A binder for this site on a GrpB family protein from Lecanorineae faces a mixed chemical problem. It has to cover a helix that exposes hydrophobic side chains beside charged ones, then meet an adjoining loop and strand whose backbone groups need hydrogen-bonding partners if they are buried. Our binder is a nanobody (VHH), and both chains are numbered sequentially, not by an antibody scheme.

Target sequence: MEIWIYEYQASWPSDFEAIKSELAFDLALGQATYLTIEHVGSTAVPGLIGKNVIDILIVIPSADFHAGVLTRFKEALMCGEKQGGYYYLGNGGVQGRWSFKLHPCEPGLARVERHVYVAAEGSMPHRNYLALRDTLRVEPGLRDEYGAVKLEASVGEYDNVMQYATKKNGIVRKILRKAGWSEEEVDEKEAQAVKDWPRGLEI

Starting nanobody: QVQLVETGGGLVQPGGSLRLSCTASGFTFSSYAMTWYRQAPGKQRELVAVINYDGSRTNYTDSVRGRFTISRDNTKNMVYLQMNSLKPEDTAVYYCNVNKANSWGQGTQVTVSS

Backbone model:
Amino acid sequence: MEIWIYEYQASWPSDFEAIKSELAFDLALGQATYLTIEHVGSTAVPGLIGKNVIDILIVIPSADFHAGVLTRFKEALMCGEKQGGYYYLGNGGVQGRWSFKLHPCEPGLARVERHVYVAAEGSMPHRNYLALRDTLRVEPGLRDEYGAVKLEASVGEYDNVMQYATKKNGIVRKILRKAGWSEEEVDEKEAQAVKDWPRGLEI
Amino acid sequence: QVQLVETGGGLVQPGGSLRLSCTASGFTFSSYAMTWYRQAPGKQRELVAVINYDGSRTNYTDSVRGRFTISRDNTKNMVYLQMNSLKPEDTAVYYCNVNKANSWGQGTQVTVSS
Repeated sequence: MEIWIYEYQASWPSDFEAIKSELAFDLALGQATYLTIEHVGSTAVPGLIGKNVIDILIVIPSADFHAGVLTRFKEALMCGEKQGGYYYLGNGGVQGRWSFKLHPCEPGLARVERHVYVAAEGSMPHRNYLALRDTLRVEPGLRDEYGAVKLEASVGEYDNVMQYATKKNGIVRKILRKAGWSEEEVDEKEAQAVKDWPRGLEI
Repeated sequence: QVQLVETGGGLVQPGGSLRLSCTASGFTFSSYAMTWYRQAPGKQRELVAVINYDGSRTNYTDSVRGRFTISRDNTKNMVYLQMNSLKPEDTAVYYCNVNKANSWGQGTQVTVSS
């Protein structure tokens, strides 16, 4: 399996801010409302290795997580004469999430790669993204352990998908427990993320 | 927490002008796009204009394009709507917004009447 892993890039915070500004304009123009636009994932953690992809979480009121509001987000973000050039991917294998990616660029037009997610306030995806980010920002040991798992996957050290998933779940459990999650909450999160297997790193 | 205070509305004759102001607080104003909406009696609130965080991009609903100008002053946390060549159909309560849930002000009434 081939995975492109980068050392933490000093440009990632400013890349996020630029993308956030683009999203805020497009969402306002499309009349899509939100609570926050968050930098999440590996690029949101200084010193953590990761893919060169800016992960973004748009948090909305839980009452708004339904098909009518989804249509509004699609209209605001998807390809068209006036909007940001995304396409909708459904939940992308994670329950409680709307996923958008950039439509492939035309030749000569390059944009920083990003994944844009939308989740309800207080949902498992929202809590998980923030717990991982916030804990890793202040726990260098856990950050480096998580980075080691990613690096091992990138060089093909794991024999199969299950071996990688076991190690990944192990470090994610440590991180979430440090964030104050109960074992029961972590078990529920793992059950909801079944479709992440086998995707992403090794998967 | 987000607070938005609209001012500058009033009664004006057709063809006249008004300038609306909005003072914003409770969020990092210079990081967000700002909008003006309006709501006529018995109608849904509709978008009027949008401006990006630094003022470099704007857009307008078709019925006001060329007559209204949105602008902002990030040093004062203010957004403005200059309304020229006003028509009776512009009569509405006008609201500024940052497109965050539960973040509406009281609005300011604009009445265009001969």

No affinities have been measured here: every structure and outcome is a computed prediction.

At the start, the binder's CDR1 and CDR2 lie along the target helix from Lys20 to Leu29, while framework residues Tyr37 and Leu47 reach the target's Gln31. CDR3 follows the target's Ala32 to Leu35 and touches its Pro61. Each round makes one mutation in the template, meaning the best design so far, and is judged against it.

## Round 1: Ala101Pro

Ala101Pro, in CDR3, is computed to be unfavorable. The alanine rests against the target's Pro61, but the variant cannot be placed reliably on the target. Proline restricts the backbone, which this template's loop may tolerate poorly.

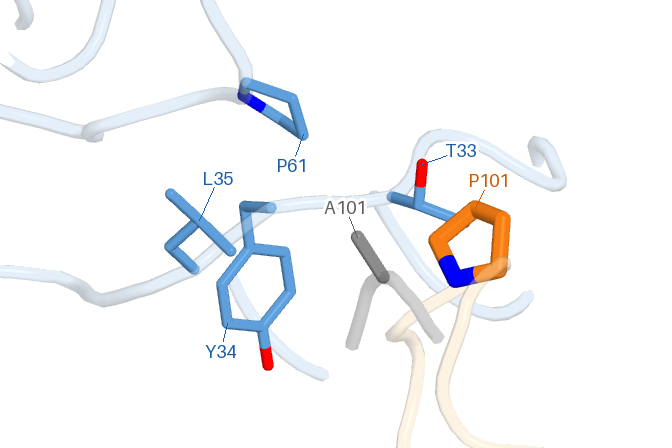
Ala101Pro laid onto the earlier pose near target Thr33, Tyr34, Leu35 and Pro61, with the old side chain gray, the new one orange and target residues blue. Dashes in these pictures mark polar contacts in a single prediction; the text follows the consensus of the predictions, so the two can differ.

## Round 2: Thr35Met

For Thr35Met in CDR1, the computed effect is unfavorable. Threonine sits against the target's Ala28, and with methionine no dependable binding geometry emerges. A long side chain may lack room so close to the helix.

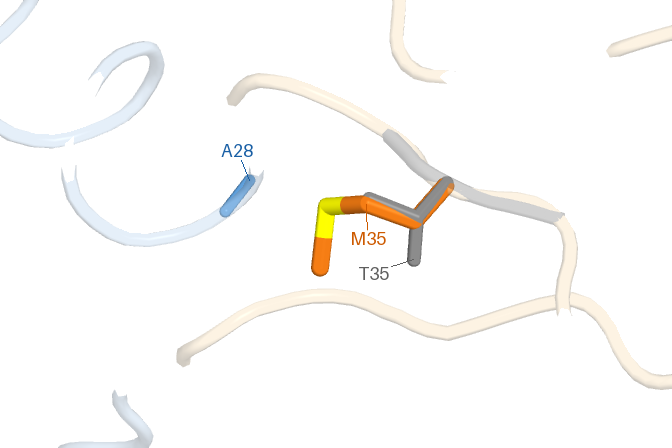
Thr35Met laid onto the earlier pose, beside target Ala28.

## Round 3: Tyr32Phe

Tyr32Phe, also in CDR1, is computed to be unfavorable. The tyrosine lies against the target's Lys20 and Tyr34, whereas the variant's position is uncertain. Only a hydroxyl has gone, suggesting that a polar tip matters here.

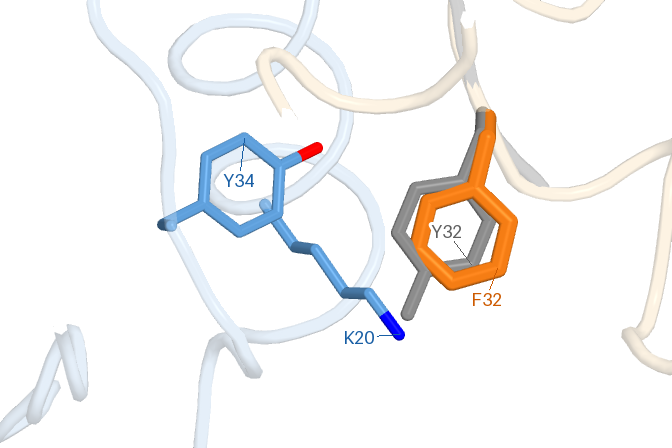
Tyr32Phe laid onto the earlier pose, with target Lys20 and Tyr34.

## Round 4: Tyr32Ala

The computation finds Tyr32Ala unfavorable. Alanine gives up both the hydroxyl and the ring that meets the target's Lys20 and Tyr34, and no trustworthy complex results. A methyl group probably offers these neighbors too little reach and no polarity.

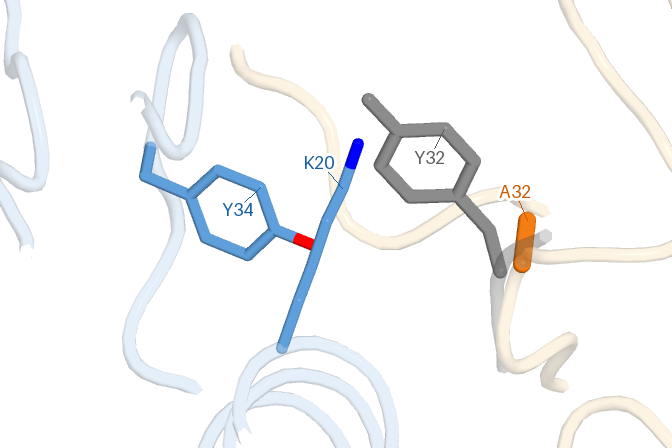
Tyr32Ala with target Lys20 and Tyr34.

## Round 5: Tyr53Gln

In CDR2, Tyr53Gln is computed to be unfavorable. Tyrosine covers the target's Ser21, while glutamine leaves the docking unresolved. A flexible amide may be a poor substitute for a flat ring against the helix.

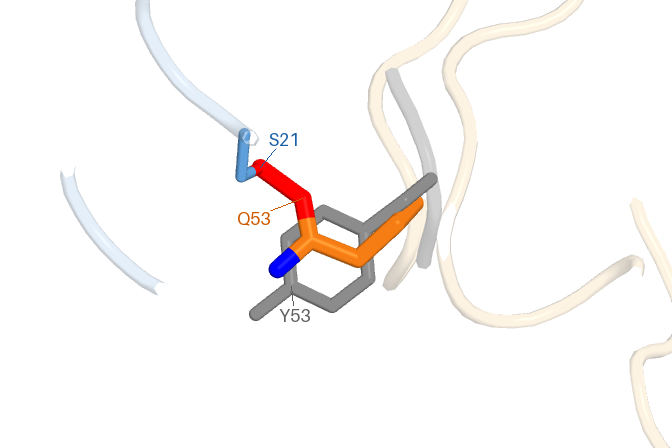
Tyr53Gln beside target Ser21.

## Round 6: Tyr53Glu

Tyr53Glu gives an unfavorable computed result. The ring over the target's Ser21 is again removed, and again the model settles on no convincing arrangement. Since neutral glutamine also loses, the missing ring is a likelier cause than the added charge.

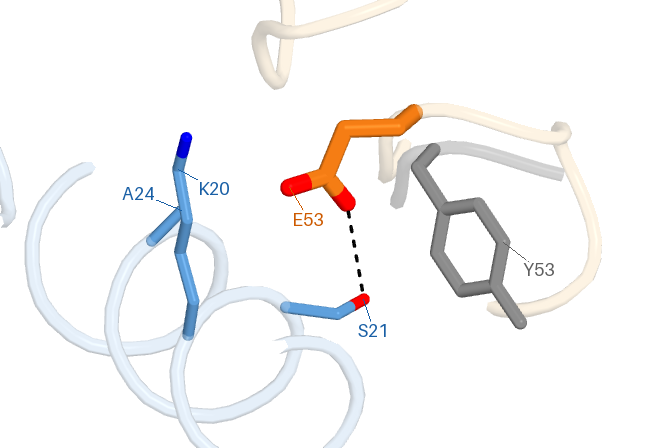
Tyr53Glu with target Lys20, Ser21 and Ala24.

## Round 7: Tyr53His

Tyr53His is computed to be favorable and enters the template. Histidine keeps the contact with the target's Ser21, and the binder's Lys100 now also leans on the target's Tyr34. The series suggests that this position prefers a ring, with compact, polar imidazole perhaps suiting a small serine better than phenol does.

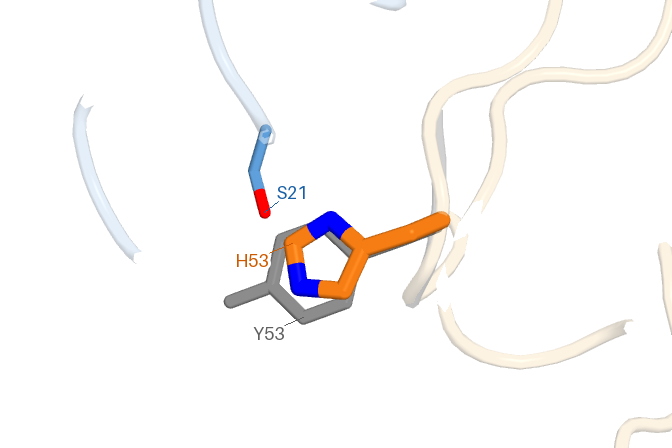
Tyr53His beside target Ser21.

## Round 8: Ala101Pro

On the His53 template, Ala101Pro is computed to be strongly unfavorable. Alanine here only grazes the target's Tyr34, whereas proline fits against its Leu35 and Pro61, and the binder's Asn99 picks up target Thr33.

However, the binder's Tyr32 loses the target's Lys20 and Tyr34, and its Lys100 also leaves Tyr34. The local gain appears to cost more elsewhere, so always inspect the whole interface.

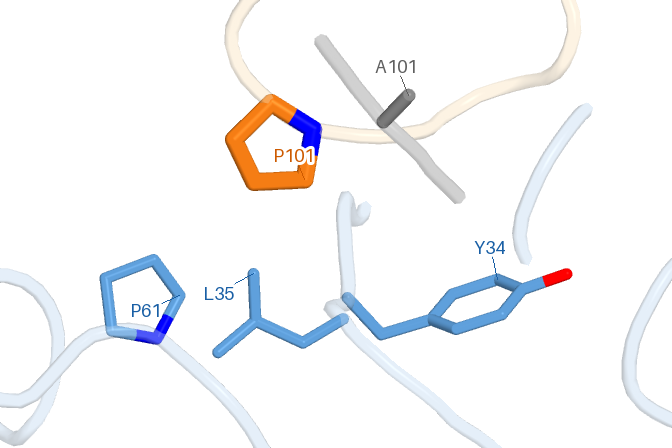
Ala101Pro with target Tyr34, Leu35 and Pro61.

## Round 9: Ala33Trp

An unfavorable effect is computed for Ala33Trp in CDR1. Alanine tucks against the target's Ala24 and Phe25. Tryptophan instead meets its Leu29 and Met78, with the nanobody docked differently. The indole is probably too large for the original space.

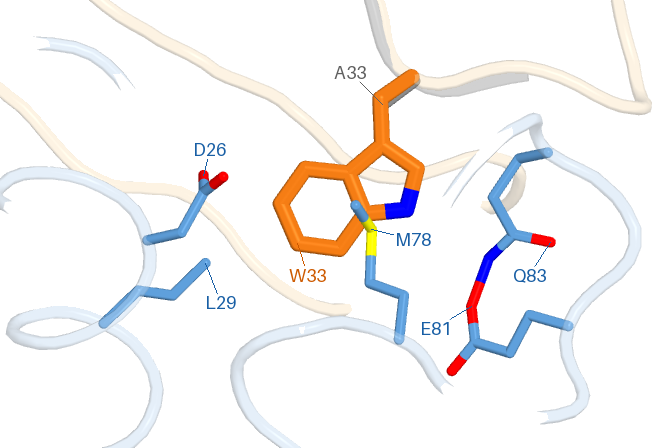
Ala33Trp, with the old binder laid onto the new pose, near target Asp26, Leu29, Met78, Glu81 and Gln83.

## Round 10: Arg57Thr

Arg57Thr, in CDR2, is computed to be unfavorable. Arginine does double duty, lying along the target's Phe25 and forming a salt bridge with its Asp26. Threonine keeps neither interaction and merely brushes target Leu29 in a different binding orientation. Length and charge may both help to anchor the nanobody.

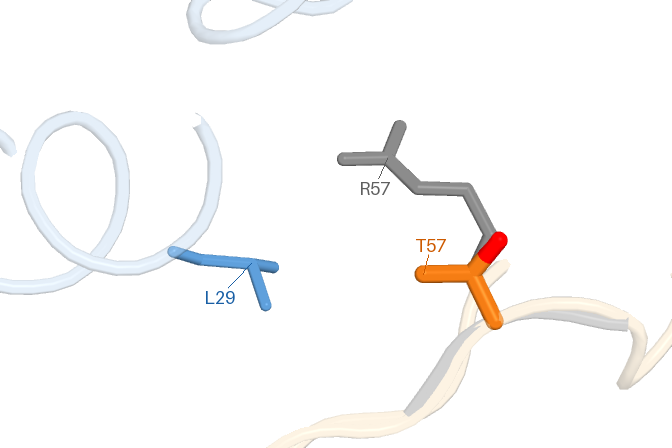
Arg57Thr, with the old binder laid onto the new pose, near target Leu29.

## Round 11: Tyr32Glu

The computed outcome of Tyr32Glu is favorable, and it joins His53 in the template. Where tyrosine simply rested against the target's Lys20 and Tyr34, glutamate forms a salt bridge with the lysine and a hydrogen bond to the tyrosine. In CDR3, Asn99 gains contact with target Thr33, and Ala101 makes a backbone-to-backbone hydrogen bond with target Tyr34.

Together with the phenylalanine and alanine results on the starting design, this suggests that polar partnering matters more than aromatic bulk at position 32.

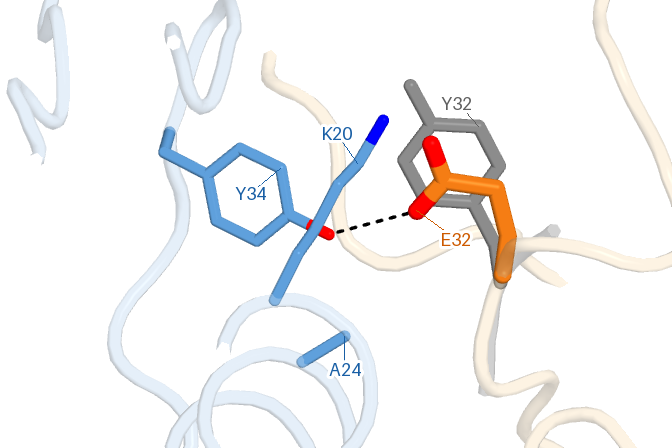
Tyr32Glu with target Lys20, Ala24 and Tyr34.

## Round 12: Arg57Val

Arg57Val is computed to be unfavorable by a wide margin. In this template, arginine pairs with the target's Asp26 and Glu81 as well as touching Phe25. Valine retains only the Phe25 contact, the nanobody shifts, and its Lys100 comes off target Tyr34. As with threonine, a short, neutral side chain seems unable to serve this acidic patch.

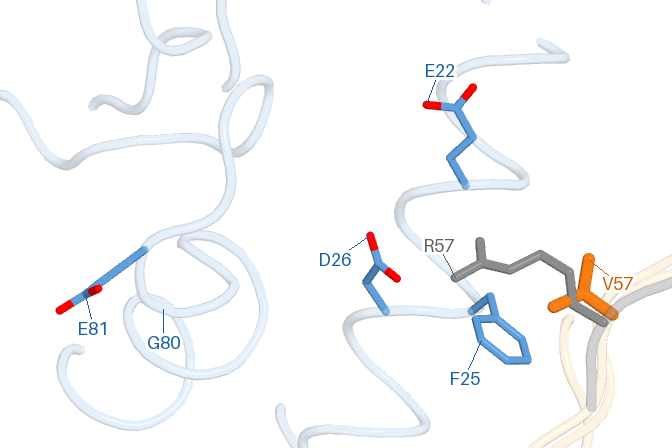
Arg57Val with target Glu22, Phe25, Asp26, Gly80 and Glu81.

## Round 13: Ala101Pro

With Glu32 and His53 in place, Ala101Pro is computed to be favorable and is carried forward. Alanine's backbone hydrogen bond to target Tyr34 gives way to proline packing against Thr33, Leu35 and Pro61. New hydrogen bonds link the binder's His53 to target Ser21, its Asn99 to Thr33 (replacing a packing contact), and its Lys100 to the Leu35 backbone. Lys100 no longer rests on target Tyr34.

The template differs from that of round 8 only at position 32, so the value of proline depends on that residue. Glutamate may accommodate the stiffened CDR3 in a way that tyrosine cannot.

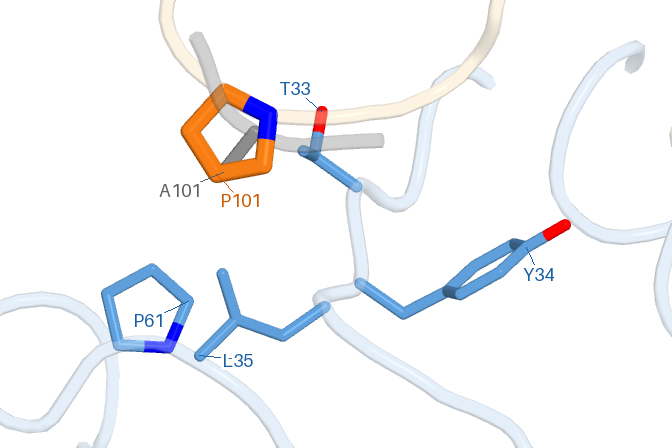
Ala101Pro with target Thr33, Tyr34, Leu35 and Pro61.

## Round 14: Asn99Asp

For Asn99Asp in CDR3, the computed effect is strongly unfavorable. Asparagine hydrogen-bonds to the target's Thr33 and to the backbone of Leu27 and Ala32, while nestling against Ala28 and Tyr34. The aspartate variant has no reliable placement.

The shapes are nearly identical, but an amide can donate hydrogen bonds and a carboxylate cannot. Aspartate probably brings an unsatisfied charge up against backbone carbonyls.

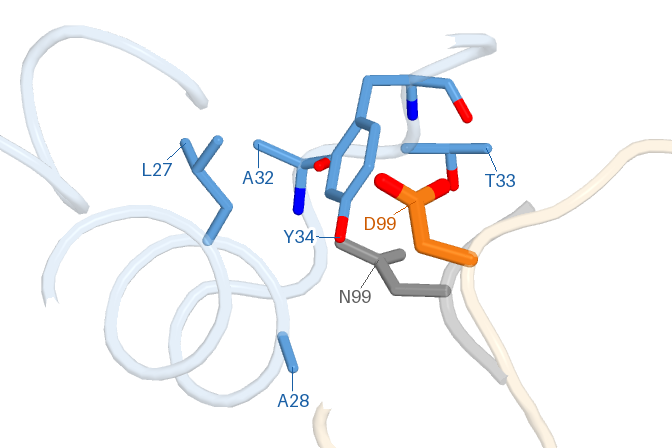
Asn99Asp laid onto the earlier pose, with target Leu27, Ala28, Ala32, Thr33 and Tyr34.

## Round 15: Asn59Asp

Asn59Asp, in CDR2, is computed to be essentially neutral, so the template keeps asparagine. The residue's contact moves from the target's Leu29 to Phe25. Meanwhile the binder's Asn99 trades its hydrogen bond to target Thr33 for packing, and Pro101 loses touch with that threonine. Unlike Asn99, Asn59 makes no hydrogen bond to the target, which may explain why the same exchange is tolerated.

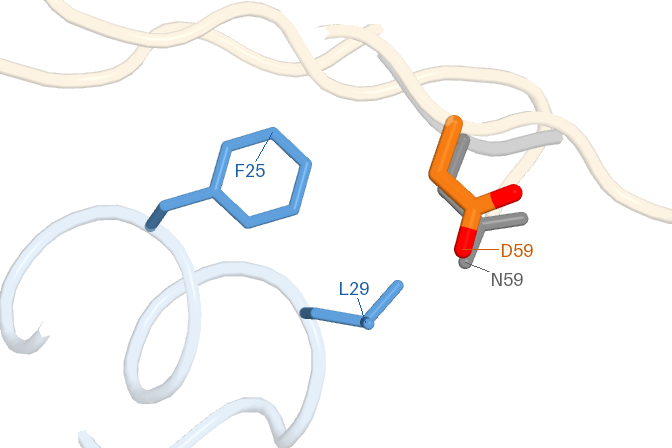
Asn59Asp with target Phe25 and Leu29.

## Round 16: Lys100Gly

A large unfavorable change is computed for Lys100Gly in CDR3. Lysine hydrogen-bonds to the backbone of target Leu35, while glycine only skims Tyr34, Leu35 and Thr36. The binder's Glu32 also loses its bond to target Tyr34, and its Asn99 lets go of the Leu27 backbone and Ala28. A new contact between binder Leu47 and target Gln31 does not compensate. Glycine's flexibility may loosen the whole loop.

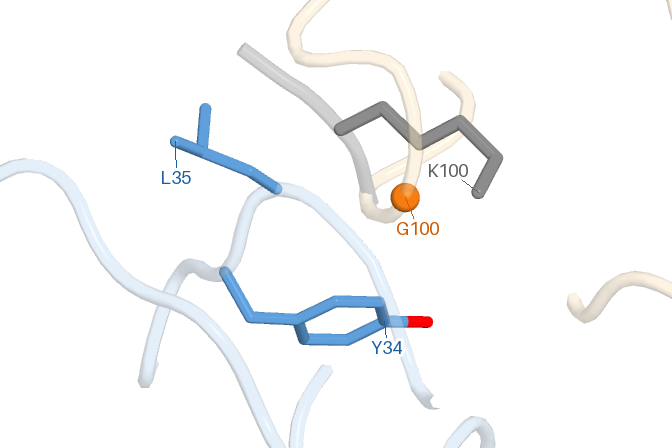
Lys100Gly, with the old binder laid onto the new pose, near target Tyr34 and Leu35.

## The resulting design

The best design is that of round 13, Tyr32Glu/Tyr53His/Ala101Pro. It is computed to be far more favorable than the start, and its interface is predicted with confidence.

Final nanobody: QVQLVETGGGLVQPGGSLRLSCTASGFTFSSEAMTWYRQAPGKQRELVAVINHDGSRTNYTDSVRGRFTISRDNTKNMVYLQMNSLKPEDTAVYYCNVNKPNSWGQGTQVTVSS

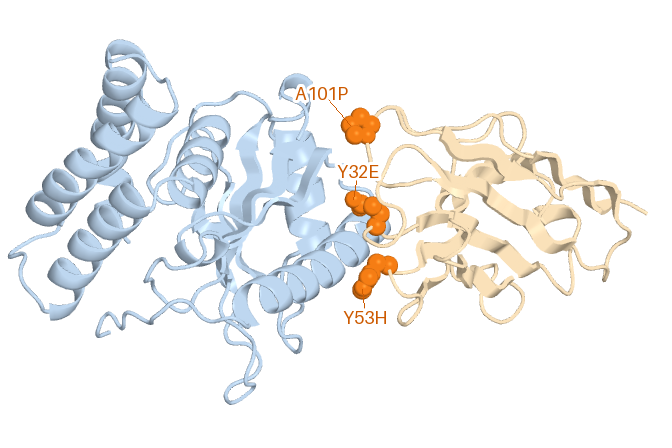
The whole final complex, with the target pale blue, the binder pale orange and the side chains that differ from the start as orange spheres.

## What this target wants

Along the helix, the predictions favor a small binder residue at 33 against target Ala24, threonine over methionine at 35, and a compact polar ring at 53 for target Ser21. The target's Phe25 and Leu29 are covered with help from the binder's Leu47, Val50 and Asn52, which remain untested, and from position 59, which accepts asparagine or aspartate. Binder position 57 is best served by a long, positive side chain spanning target Phe25 and Asp26.

At binder position 32, the predictions favor glutamate. Its hydrogen bond to target Tyr34 persists in the final model, while the salt bridge to Lys20 is not seen there and is less certain. In CDR3, they favor a donor amide at 99 and lysine at 100 to engage the target backbone, with proline at 101 against target Thr33, Leu35 and Pro61.

The choices predicted to do poorly are bulk at 33 or 35, nonpolar residues at 32, flexible chains in place of the ring at 53, short neutral residues at 57, a carboxylate at 99 and glycine at 100. Proline at 101 is favored only alongside Glu32, so a mutation rejected on one template can deserve another try on the next.